# Mutating a helical minibinder against DNA polymerase III subunit epsilon

The starting design was an 85-residue, four-helix minibinder directed at epsilon, the proofreading subunit of bacterial DNA polymerase III.

Target sequence: MKEVILDTETTGLSVRDGHRIVEIGCIELENLIPTKNRFHCYLNPERKVSEKALEVHGYTDEFLSTHKKFGDIVDEFLVFIENKRLVIHNAEFDLSHLNNELSLLGKEKLNSENVVDTLALARDKFPGSPISLDALCKRYRIDNSKRTQHTALIDCDLLAKVYINLLDQKEPTLNFKNEDNEKIIINSNDTNRYYKKVVKPSEAELKLHKEYLKNSLKKNFFN

Starting design: GEEEMEEMLEALVHLQFFYEFYEPWLSKKAKDAFDRAHEHPESKEAWIDFVESLGEWIREVEGVDEEEKEQMLEFAEEVLEVLNQ

Predicted starting complex, target first:
């Protein structure tokens, strides 16, 4: 089975505010083994990078302005990922940005039925624990010393190793093929008390994490 | 009692899912406060410090429209209300 570890960098957080992709990194896996096939590009986002995004990835407006636009590389990108399962940490974020770029070109959204969200995998394995990419690298003793800023290829290399470790455990894993696709495919209507965007826990996740927190607190906390 | 504990546990789960989604974009202060809360999960003050650090970040974050910021601040206030009671 062929899979693609995918990471993006952007001008900012929200597609609603017109943020655009500035870097795409892809590493191909075949049967969980990295191949020599990679896809990488920097992109001219046709807007300014936010100050926080510059802190995150380090790509200046001047640097990016010299590169191709998403429309110039989209066909090559789509060929690279064709018939491969995408593996993304916090897939909602990257998919929202990729689908926004595709929509601006009048192209169909990516098929998200066969996307693995490694953040969701880690939530199931390590409820209540820190599960950022750096935290998972620390847990699995993966050297992340070169990660001084978030760059797509460095993050893809790290995520490939994290992903293999998440699958290599002998613990029971949730069956993602039989799970409600709402965990991976989002944009459903929401009506709850707390923050409603894409960060709402499912009822199963809420129960699991409540039990972890309850057990981790040796006695009633907040006396 | 048990109802207050359940409500608090629920708020903390929502808080953690919020953190995990936004983590790369958060301030160092907010990330450090998250780490301290996980090192001392019994400390109400550690969780309050974390939520307050999130509130500071929300007010300063760029690339989020004002309506979305209001929703995020309302979330932080809801969690603080639960943590203080």
């Amino acid at each position: 089975m062929k899979e693609v570890i995918l990471d993006t960098e952007t001008t900012g957080l929200s597609v609603r505010d017109g943020h655009r992709i500035v870097e795409i990194g892809c590493i191909e896996l075949e049967n969980l083994i990295p191949t020599k096939n990679r896809f990488h590009c920097y992109l001219n986002p046709e807007r300014k990078v936010s100050e926080k995004a510059l802190e995150v990835h380090g790509y200046t407006d001047e640097f990016l302005s010299t590169h191709k636009k998403f429309g110039d590389i989209v066909d090559e990108f789509l060929v690279f990922i064709e018939n491969k399962r995408l593996v993304i940490h916090n897939a909602e974020f990257d998919l929202s940005h990729l689908n926004n770029e595709l929509s601006l070109l009048g192209k169909e959204k990516l098929n998200s039925e066969n996307v693995v969200d490694t953040l969701a995998l880690a939530r199931d394995k390590f409820p209540g624990s820190p599960i950022s990419l750096d935290a998972l690298c620390k847990r699995y003793r993966i050297d992340n010393s070169k990660r001084t800023q978030h760059t797509a290829l460095i993050d893809c290399d790290l995520l490939a190793k994290v992903y293999i470790n998440l699958l290599d455990q002998k613990e029971p894993t949730l069956n993602f093929k039989n799970e409600d696709n709402e965990k991976i495919i989002i944009n459903s209507n929401d009506t709850n008390r707390y923050y409603k965007k894409v960060v709402k826990p499912s009822e199963a996740e809420l129960k699991l994490h409540k039990e972890y927190l309850k057990n981790s607190l040796k006695k009633n906390f907040f006396n | 009692g048990e109802e207050e504990m359940e409500e608090m546990l629920e708020a903390l789960v929502h808080l953690q899912f919020f953190y995990e989604f936004y983590e790369p974009w958060l301030s160092k202060k907010a990330k450090d406060a998250f780490d301290r809360a996980h090192e001392h999960p019994e400390s109400k003050e550690a969780w309050i410090d974390f939520v307050e650090s999130l509130g500071e970040w929300i007010r300063e974050v760029e690339g989020v429209d004002e309506e979305e910021k209001e929703q995020m601040l309302e979330f932080a206030e809801e969690v603080l209300e639960v943590l203080n009671q």

Helix 1 made most of the contacts. Its L9 and V13 lay against the target helix bearing H209, K210 and L213, and its E20 formed a salt bridge with target R123. Farther along, binder F21 met target N90 and E92, while binder W25 nestled among target G12, L13, K52, A53, V56 and F93. Helix 4 rested on target Y194 and Y195.

All structures and effects here were computed rather than measured, with each effect reflecting how a model rated the predicted interface. Every variant was built on the current lead, the best design up to that point, and compared with it.

## 1. E6K/F21L/E62R

In the starting design, E6 formed a salt bridge with target K210. F21 lay against target N90, E92, V198 and V199, with a backbone hydrogen bond to N90. E62 hydrogen-bonded to the backbone of target E51, despite their like charges.

Predicted binding was far weaker, and the variant was dropped. It could not be placed reliably on the target, so its contacts were unknown. Leucine may have been a poor substitute for the broad ring of F21, but the two charge reversals could also have contributed.

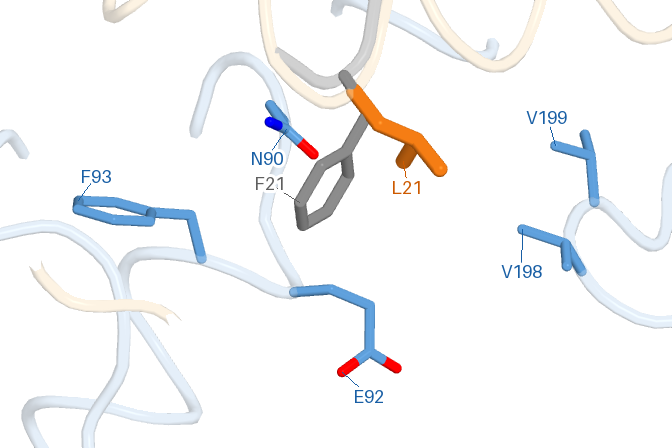
F21L near target N90, E92, F93, V198 and V199, with the old side chain in gray, the new one in orange and target residues in blue. These views use one predicted model apiece and draw its polar contacts as dashes; a bond that most other predictions lack is treated as absent in the text.

## 2. E20S/W25F/F75W

E20 paired with target R123 and touched L119 and I131. W25 occupied the pocket around target L13, V56 and F93, and F75 leaned on target Y194 and Y195.

This combination also gave far weaker predicted binding and was set aside. No trustworthy arrangement of the complex emerged. Serine could not keep the salt bridge, phenylalanine offered less surface than tryptophan, and position 75 gained bulk. Any of these might have been responsible.

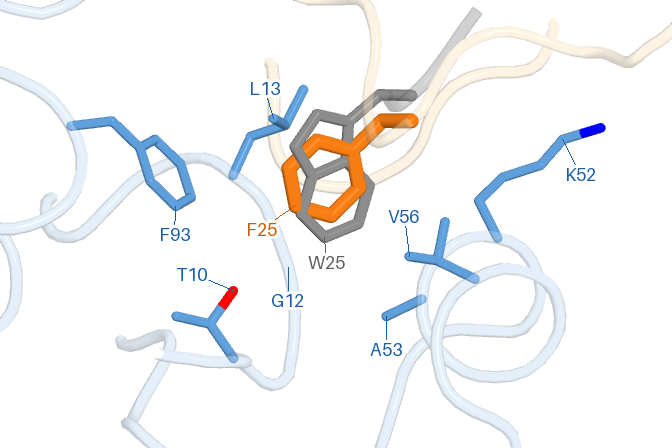
W25F among target G12, L13, K52, A53, V56 and F93.

## 3. E42A

E42, in a binder loop, only grazed target L217 and F221.

Predicted binding was essentially unchanged, so the starting design remained the current lead. A42 made a backbone-to-backbone hydrogen bond with target N223, while binder H38 lost its bond to the backbone of target G128. The glutamate side chain seemed to contribute little.

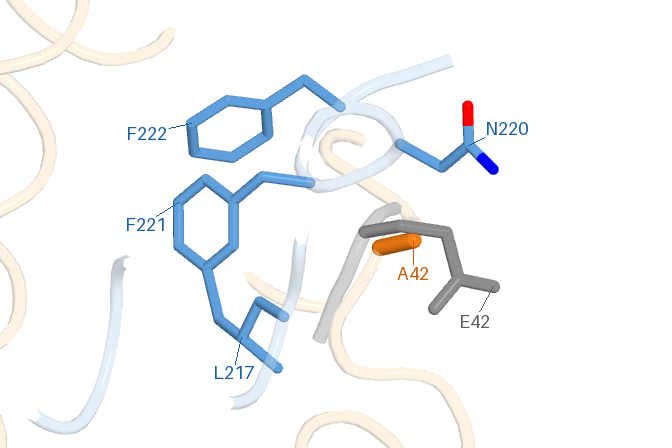
E42A beside target L217, N220, F221 and F222.

## 4. E42K

The same glutamate, at the fringe of target L217 and F221, was changed to a positively charged residue.

The reversal made no real difference to predicted binding and was not kept. K42 rested against target N220, and binder E6 gained a salt bridge with target K214. With acidic, small and basic residues faring alike, position 42 appeared tolerant.

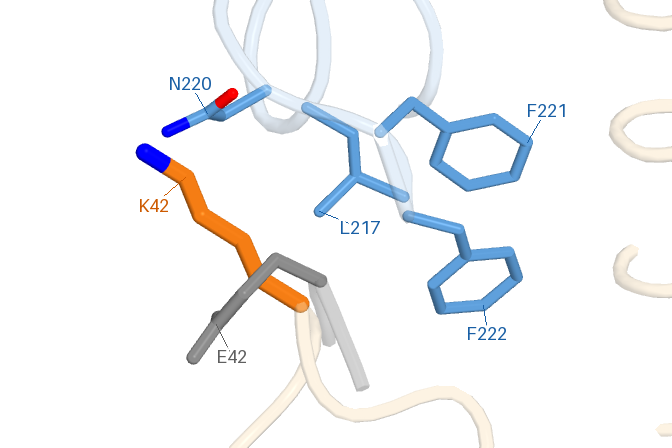
E42K with target L217, N220, F221 and F222.

## 5. H14F

H14, on helix 1, touched target Y194 and P201.

Predicted binding stayed about level, and histidine was retained. F14 kept the contact with target P201 and traded Y194 for K196 and L206, while binder E42 reached target K218. The more hydrophobic ring apparently exchanged one set of neighbors for a comparable one.

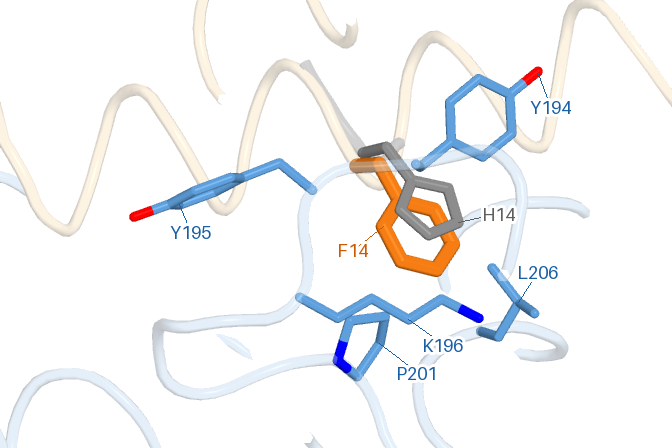
H14F near target Y194, K196, P201 and L206.

## 6. E20D/Y22R/P41L

E20 held its salt bridge to target R123 beside L119 and I131. Y22 lay against target L13 and Y195 and hydrogen-bonded to the latter. P41 touched target L217.

The variant was rejected with much weaker predicted binding. D20 and L41 preserved their predecessors' contacts, but R22 lost both partners and merely brushed target K197 and V198. Replacing an aromatic ring with a charged chain beside target L13 was the most visible suspect, although it was not tested alone.

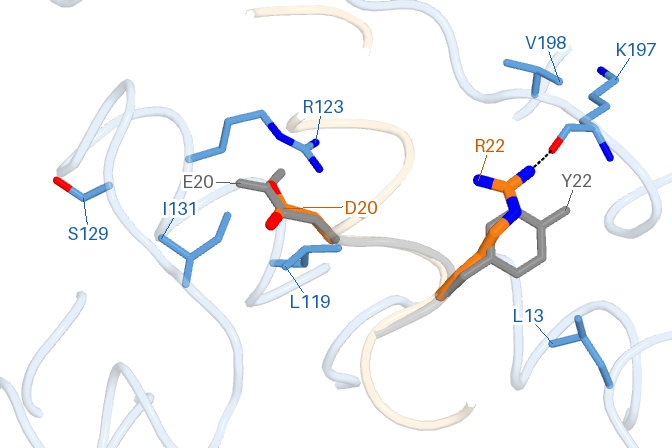
E20D and Y22R with target L13, L119, R123, I131, K197 and V198.

## 7. E10K/Y22F/F34Y

E10 lay along target L206 and K210, forming a salt bridge with the lysine. Y22 contacted target L13 and Y195, and F34 on helix 2 sat against target P130.

Predicted binding was weaker, and the current lead stood. K10 kept only target L206, F22 kept its packing without the hydrogen bond, and Y34 had no consistent partner. Placing a lysine near target K210 plausibly hurt, though the other losses could have mattered too. A new salt bridge from binder E68 to target R16 evidently did not compensate.

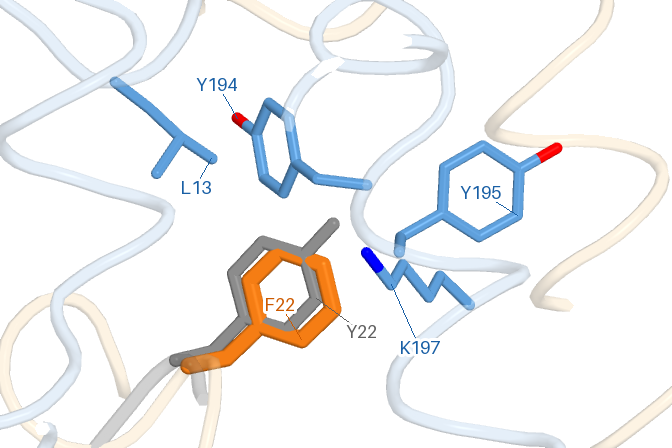
Y22F beside target L13, Y194, Y195 and K197.

## 8. Q16M/W25Y/E78L

Q16 hydrogen-bonded to the backbone of target G128 and S129. W25 filled its largely hydrophobic pocket by target V56 and F93, and E78 lay against target R193 and Y194.

The three mutations left predicted binding far weaker and were discarded. The binder's placement was too uncertain to read contacts from. Methionine lacked the amide of Q16, and tyrosine may have fitted the pocket poorly. This was a second large loss involving a smaller ring at position 25, again alongside other mutations.

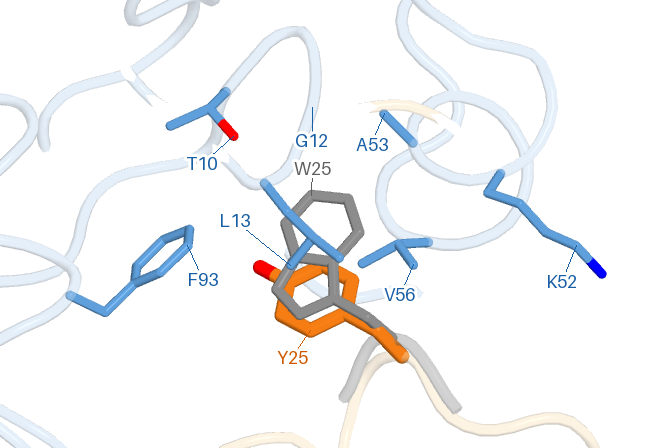
W25Y among target G12, L13, K52, A53, V56 and F93.

## 9. G63K

G63, in the loop before helix 4, made only glancing contact with target L13, S14, D17 and H19.

Little changed in predicted binding, and the mutation was not adopted. K63 lay against target D17 without a salt bridge, while binder V64 lost touch with target L13. The gain and loss may have offset each other.

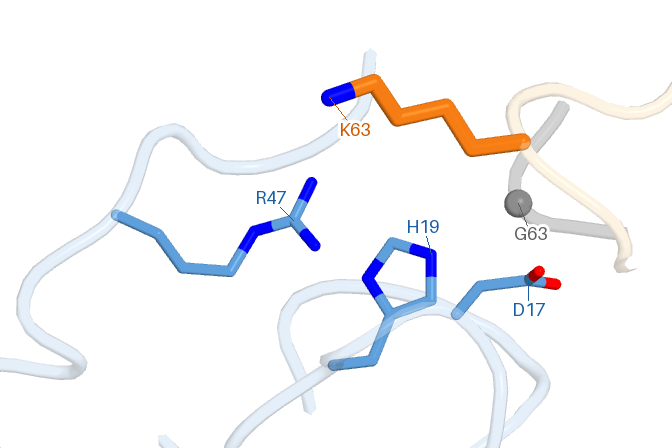
G63K near target D17, H19 and R47.

## 10. E7M/P41S/E68L

E7 formed a salt bridge with target R193, and P41 touched target L217. E68 hydrogen-bonded to target Y195 and paired with K197.

Far weaker predicted binding ruled this variant out. M7 found no lasting partner, S41 skimmed the target around L217, and L68 touched target Y195 without either polar interaction. Removing two acids that faced basic residues was a plausible cause, but the serine's share could not be separated.

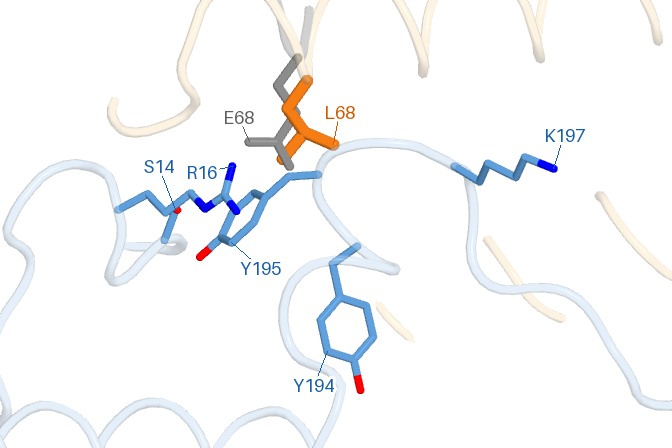
E68L with target R16, Y194, Y195 and K197.

## 11. E6R

E6, the salt-bridge partner of target K210, was mutated on its own.

Predicted binding was about the same, and glutamate stayed. R6 hardly reached target K210, and binder L12 lost contact with target F221. The salt bridge therefore looked dispensable, which made E6K a less likely explanation for variant 1.

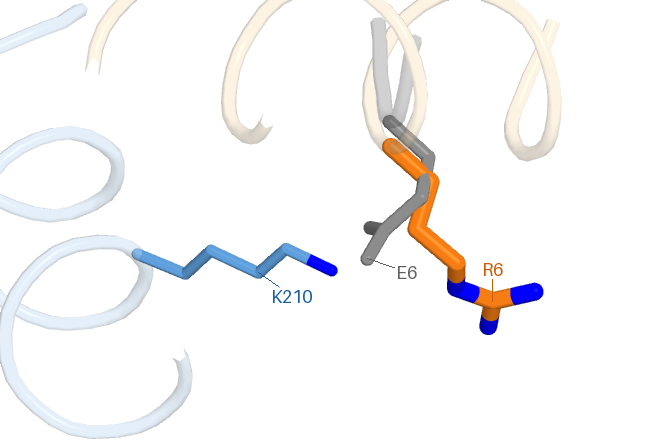
E6R beside target K210.

## 12. K44R

K44, on helix 3, had no persistent contact with the target.

The swap neither strengthened nor weakened predicted binding appreciably and was not carried forward. R44 reached target F222, binder E42 made a backbone hydrogen bond to that residue, and binder M5 met target F221. These additions at the target's very end seemed to count for little.

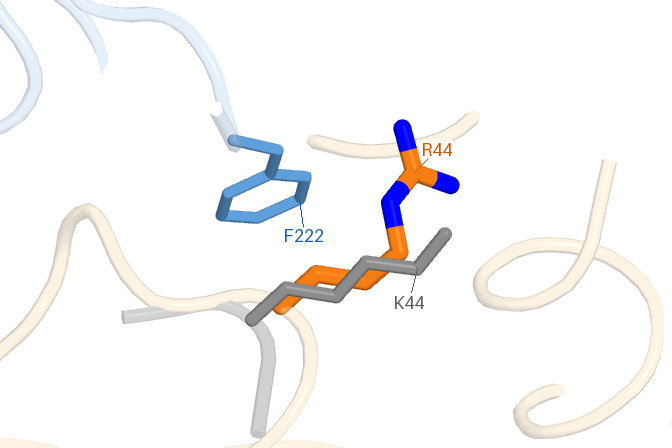
K44R next to target F222.

## 13. F17Q

F17, in the middle of helix 1, lay among target R123, P201, E205 and H209.

Predicted binding was stronger, and this variant became the current lead. Q17 still touched target R123 and P201 and added a hydrogen bond to E205. An amide probably suited these mostly charged and polar neighbors better than a phenyl ring did.

Elsewhere, binder E6 and E10 gained salt bridges with target K214 and K196, respectively, and binder A11 met target Y195. Binder F21 lost target V199, and binder H38 lost its bond to target G128. The benefit belonged to F17Q, but may have arisen partly through these adjustments.

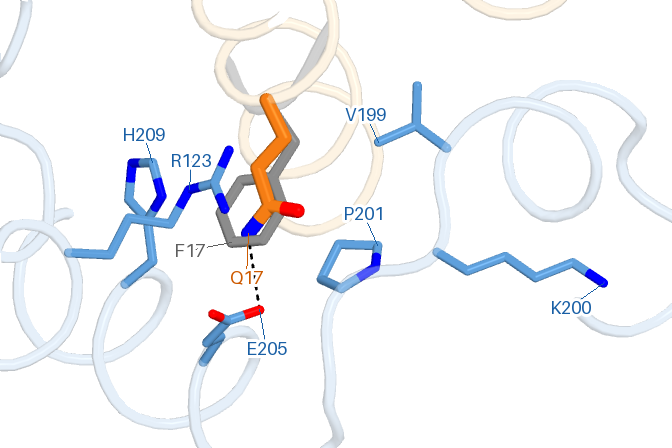
F17Q among target R123, P201, E205 and H209.

## 14. A11P/P41S/E74Q

In the current lead, A11 touched target Y195, P41 lightly brushed target L217 and F221, and E74 rested on target Y194.

Predicted binding became far stronger, and all three mutations joined F17Q in the current lead. Neither P11 nor Q74 held a regular contact, and S41 only skirted target S216 and L217. The binder shifted on the target, bringing its M5 against target K214, L217 and K218. Binder E6 lost its salt bridge to target K210, binder E10 lost the one to K196, and binder M8 left target F222.

The new side chains' contacts did not explain the gain. Proline can bend a helix and may have reseated helix 1, but no mutation was isolated. P41S had also appeared in the much weaker variant 10.

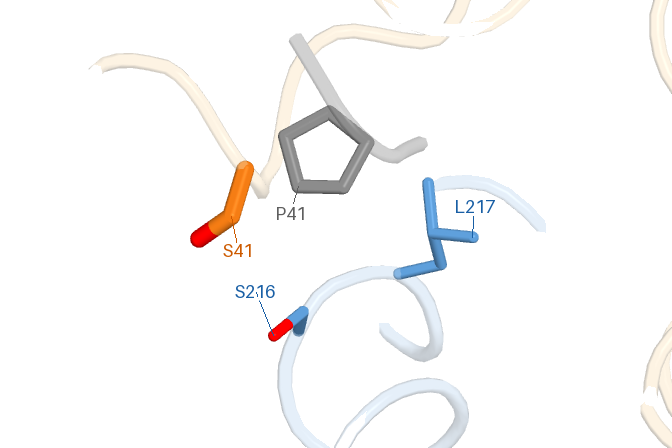
P41S near target S216 and L217.

## 15. V82I

V82, near the end of helix 4, sat against target F221.

With isoleucine, predicted binding held roughly steady, so valine was kept. I82 made only slight contact with target F221, while binder M8 gained target L217. The extra carbon seemed to offer no better fit.

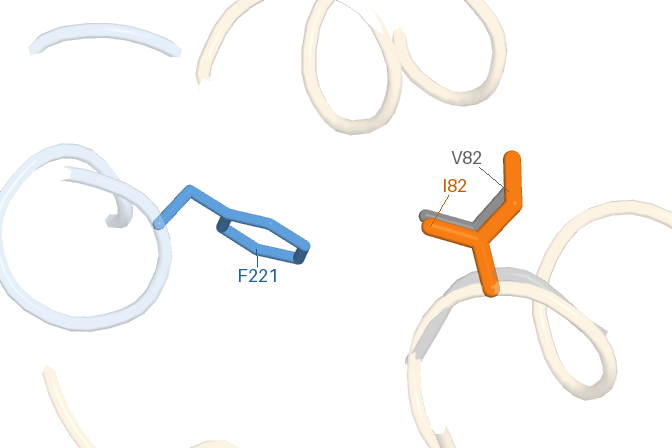
V82I beside target F221.

## 16. Q16E/E62L/D65E

In the shifted complex, Q16 hydrogen-bonded to the backbone of target G128 and to H209, which it also lay against. E62 was only marginally in contact with target L13 and D17, and D65 had no stable partner.

Predicted binding fell to a far weaker level, with no dependable placement, and the current lead was unchanged. Q16E was the likeliest cause, since it altered the only well-engaged residue of the three. Like methionine in variant 8, glutamate could not donate a hydrogen bond to a backbone carbonyl. Neither variant isolated that effect.

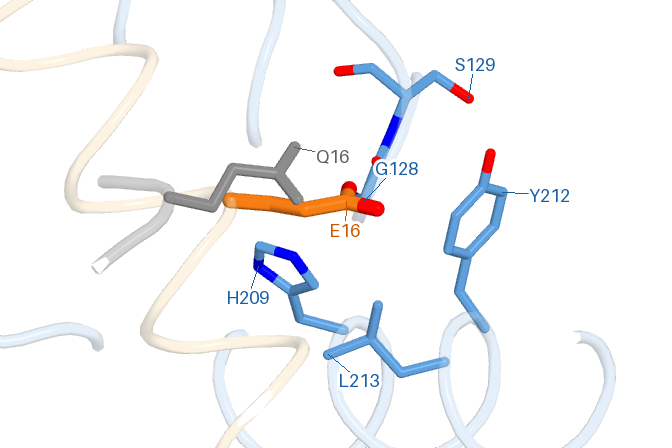
Q16E laid onto the earlier design's pose, with target G128, S129, H209, Y212 and L213.

## 17. H14Y/E20K/K44H

H14 touched target P201, and E20 paired with target R123 beside I131. K44 by then rested on target N220 and F221.

The result was much weaker predicted binding, and the variant was not kept. Its position on the target was unresolved. E20K would have replaced attraction to target R123 with repulsion, making it the leading suspect. Positions 14 and 44 had tolerated other mutations, though only before the binder shifted.

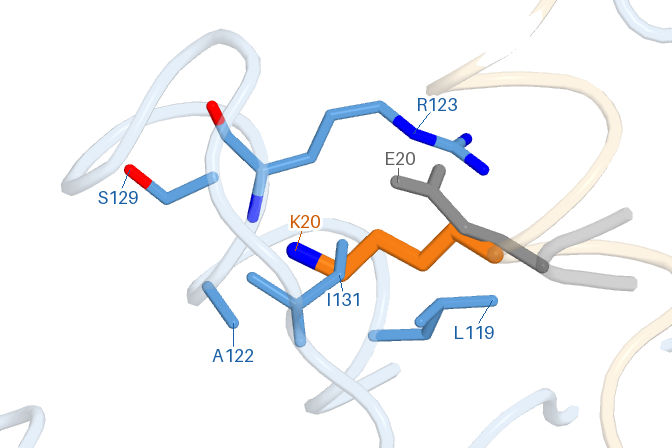
E20K laid onto the earlier design's pose, with target L119, R123, S129 and I131.

## The best design and what the target wants

Variant 14 was the best overall, carrying A11P/F17Q/P41S/E74Q. Its interface was confidently modelled, and its predicted binding was far stronger than that of the starting design.

Final sequence: GEEEMEEMLEPLVHLQQFYEFYEPWLSKKAKDAFDRAHEHSESKEAWIDFVESLGEWIREVEGVDEEEKEQMLQFAEEVLEVLNQ

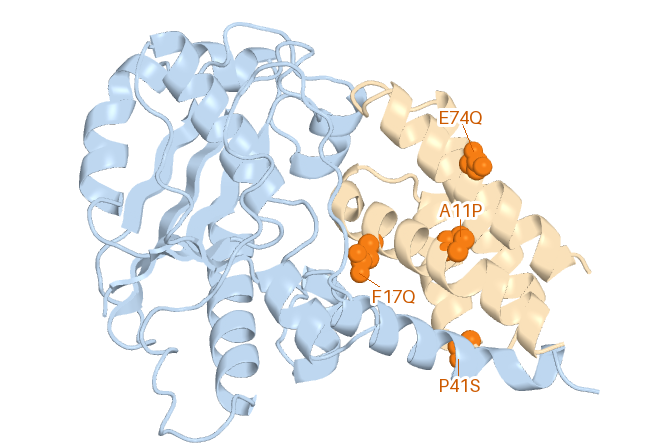
The whole final complex, with the target in pale blue, the binder in pale orange and side chains that differ from the start as orange spheres.

The predictions favored an interface carried by helix 1. Hydrophobic M5, M8, L9, L12 and V13 covered the target stretch from L206 to F221, supported by binder W47, V82 and L83. Acidic E2, E6 and E10 met target K210 and K214. Contacts with target Y194 and Y195 were absent from the best design and so appeared dispensable.

The middle of the helix favored polar side chains: glutamine at 16 for target G128 and H209, glutamine over phenylalanine at 17, and an acid at 20 for target R123. Only the preference at 17 was shown by a single mutation, and its hydrogen bond to target E205 did not persist after the shift. Beyond these, the predictions favored keeping the aromatics: F21 by target N90, E92 and F93, Y22 on target L13, and W25 in the pocket by target V56 and F93.

Changes to avoid, inferred from combined mutations, were smaller side chains at 21 or 25, loss of the amide at 16, and positive charge at 10, 20 or 22. Single mutations at binder positions 6, 14, 42, 44, 63 and 82 left predicted binding much as it was. The largest predicted gain came with A11P/P41S/E74Q and a reseated binder, which favored keeping those three together.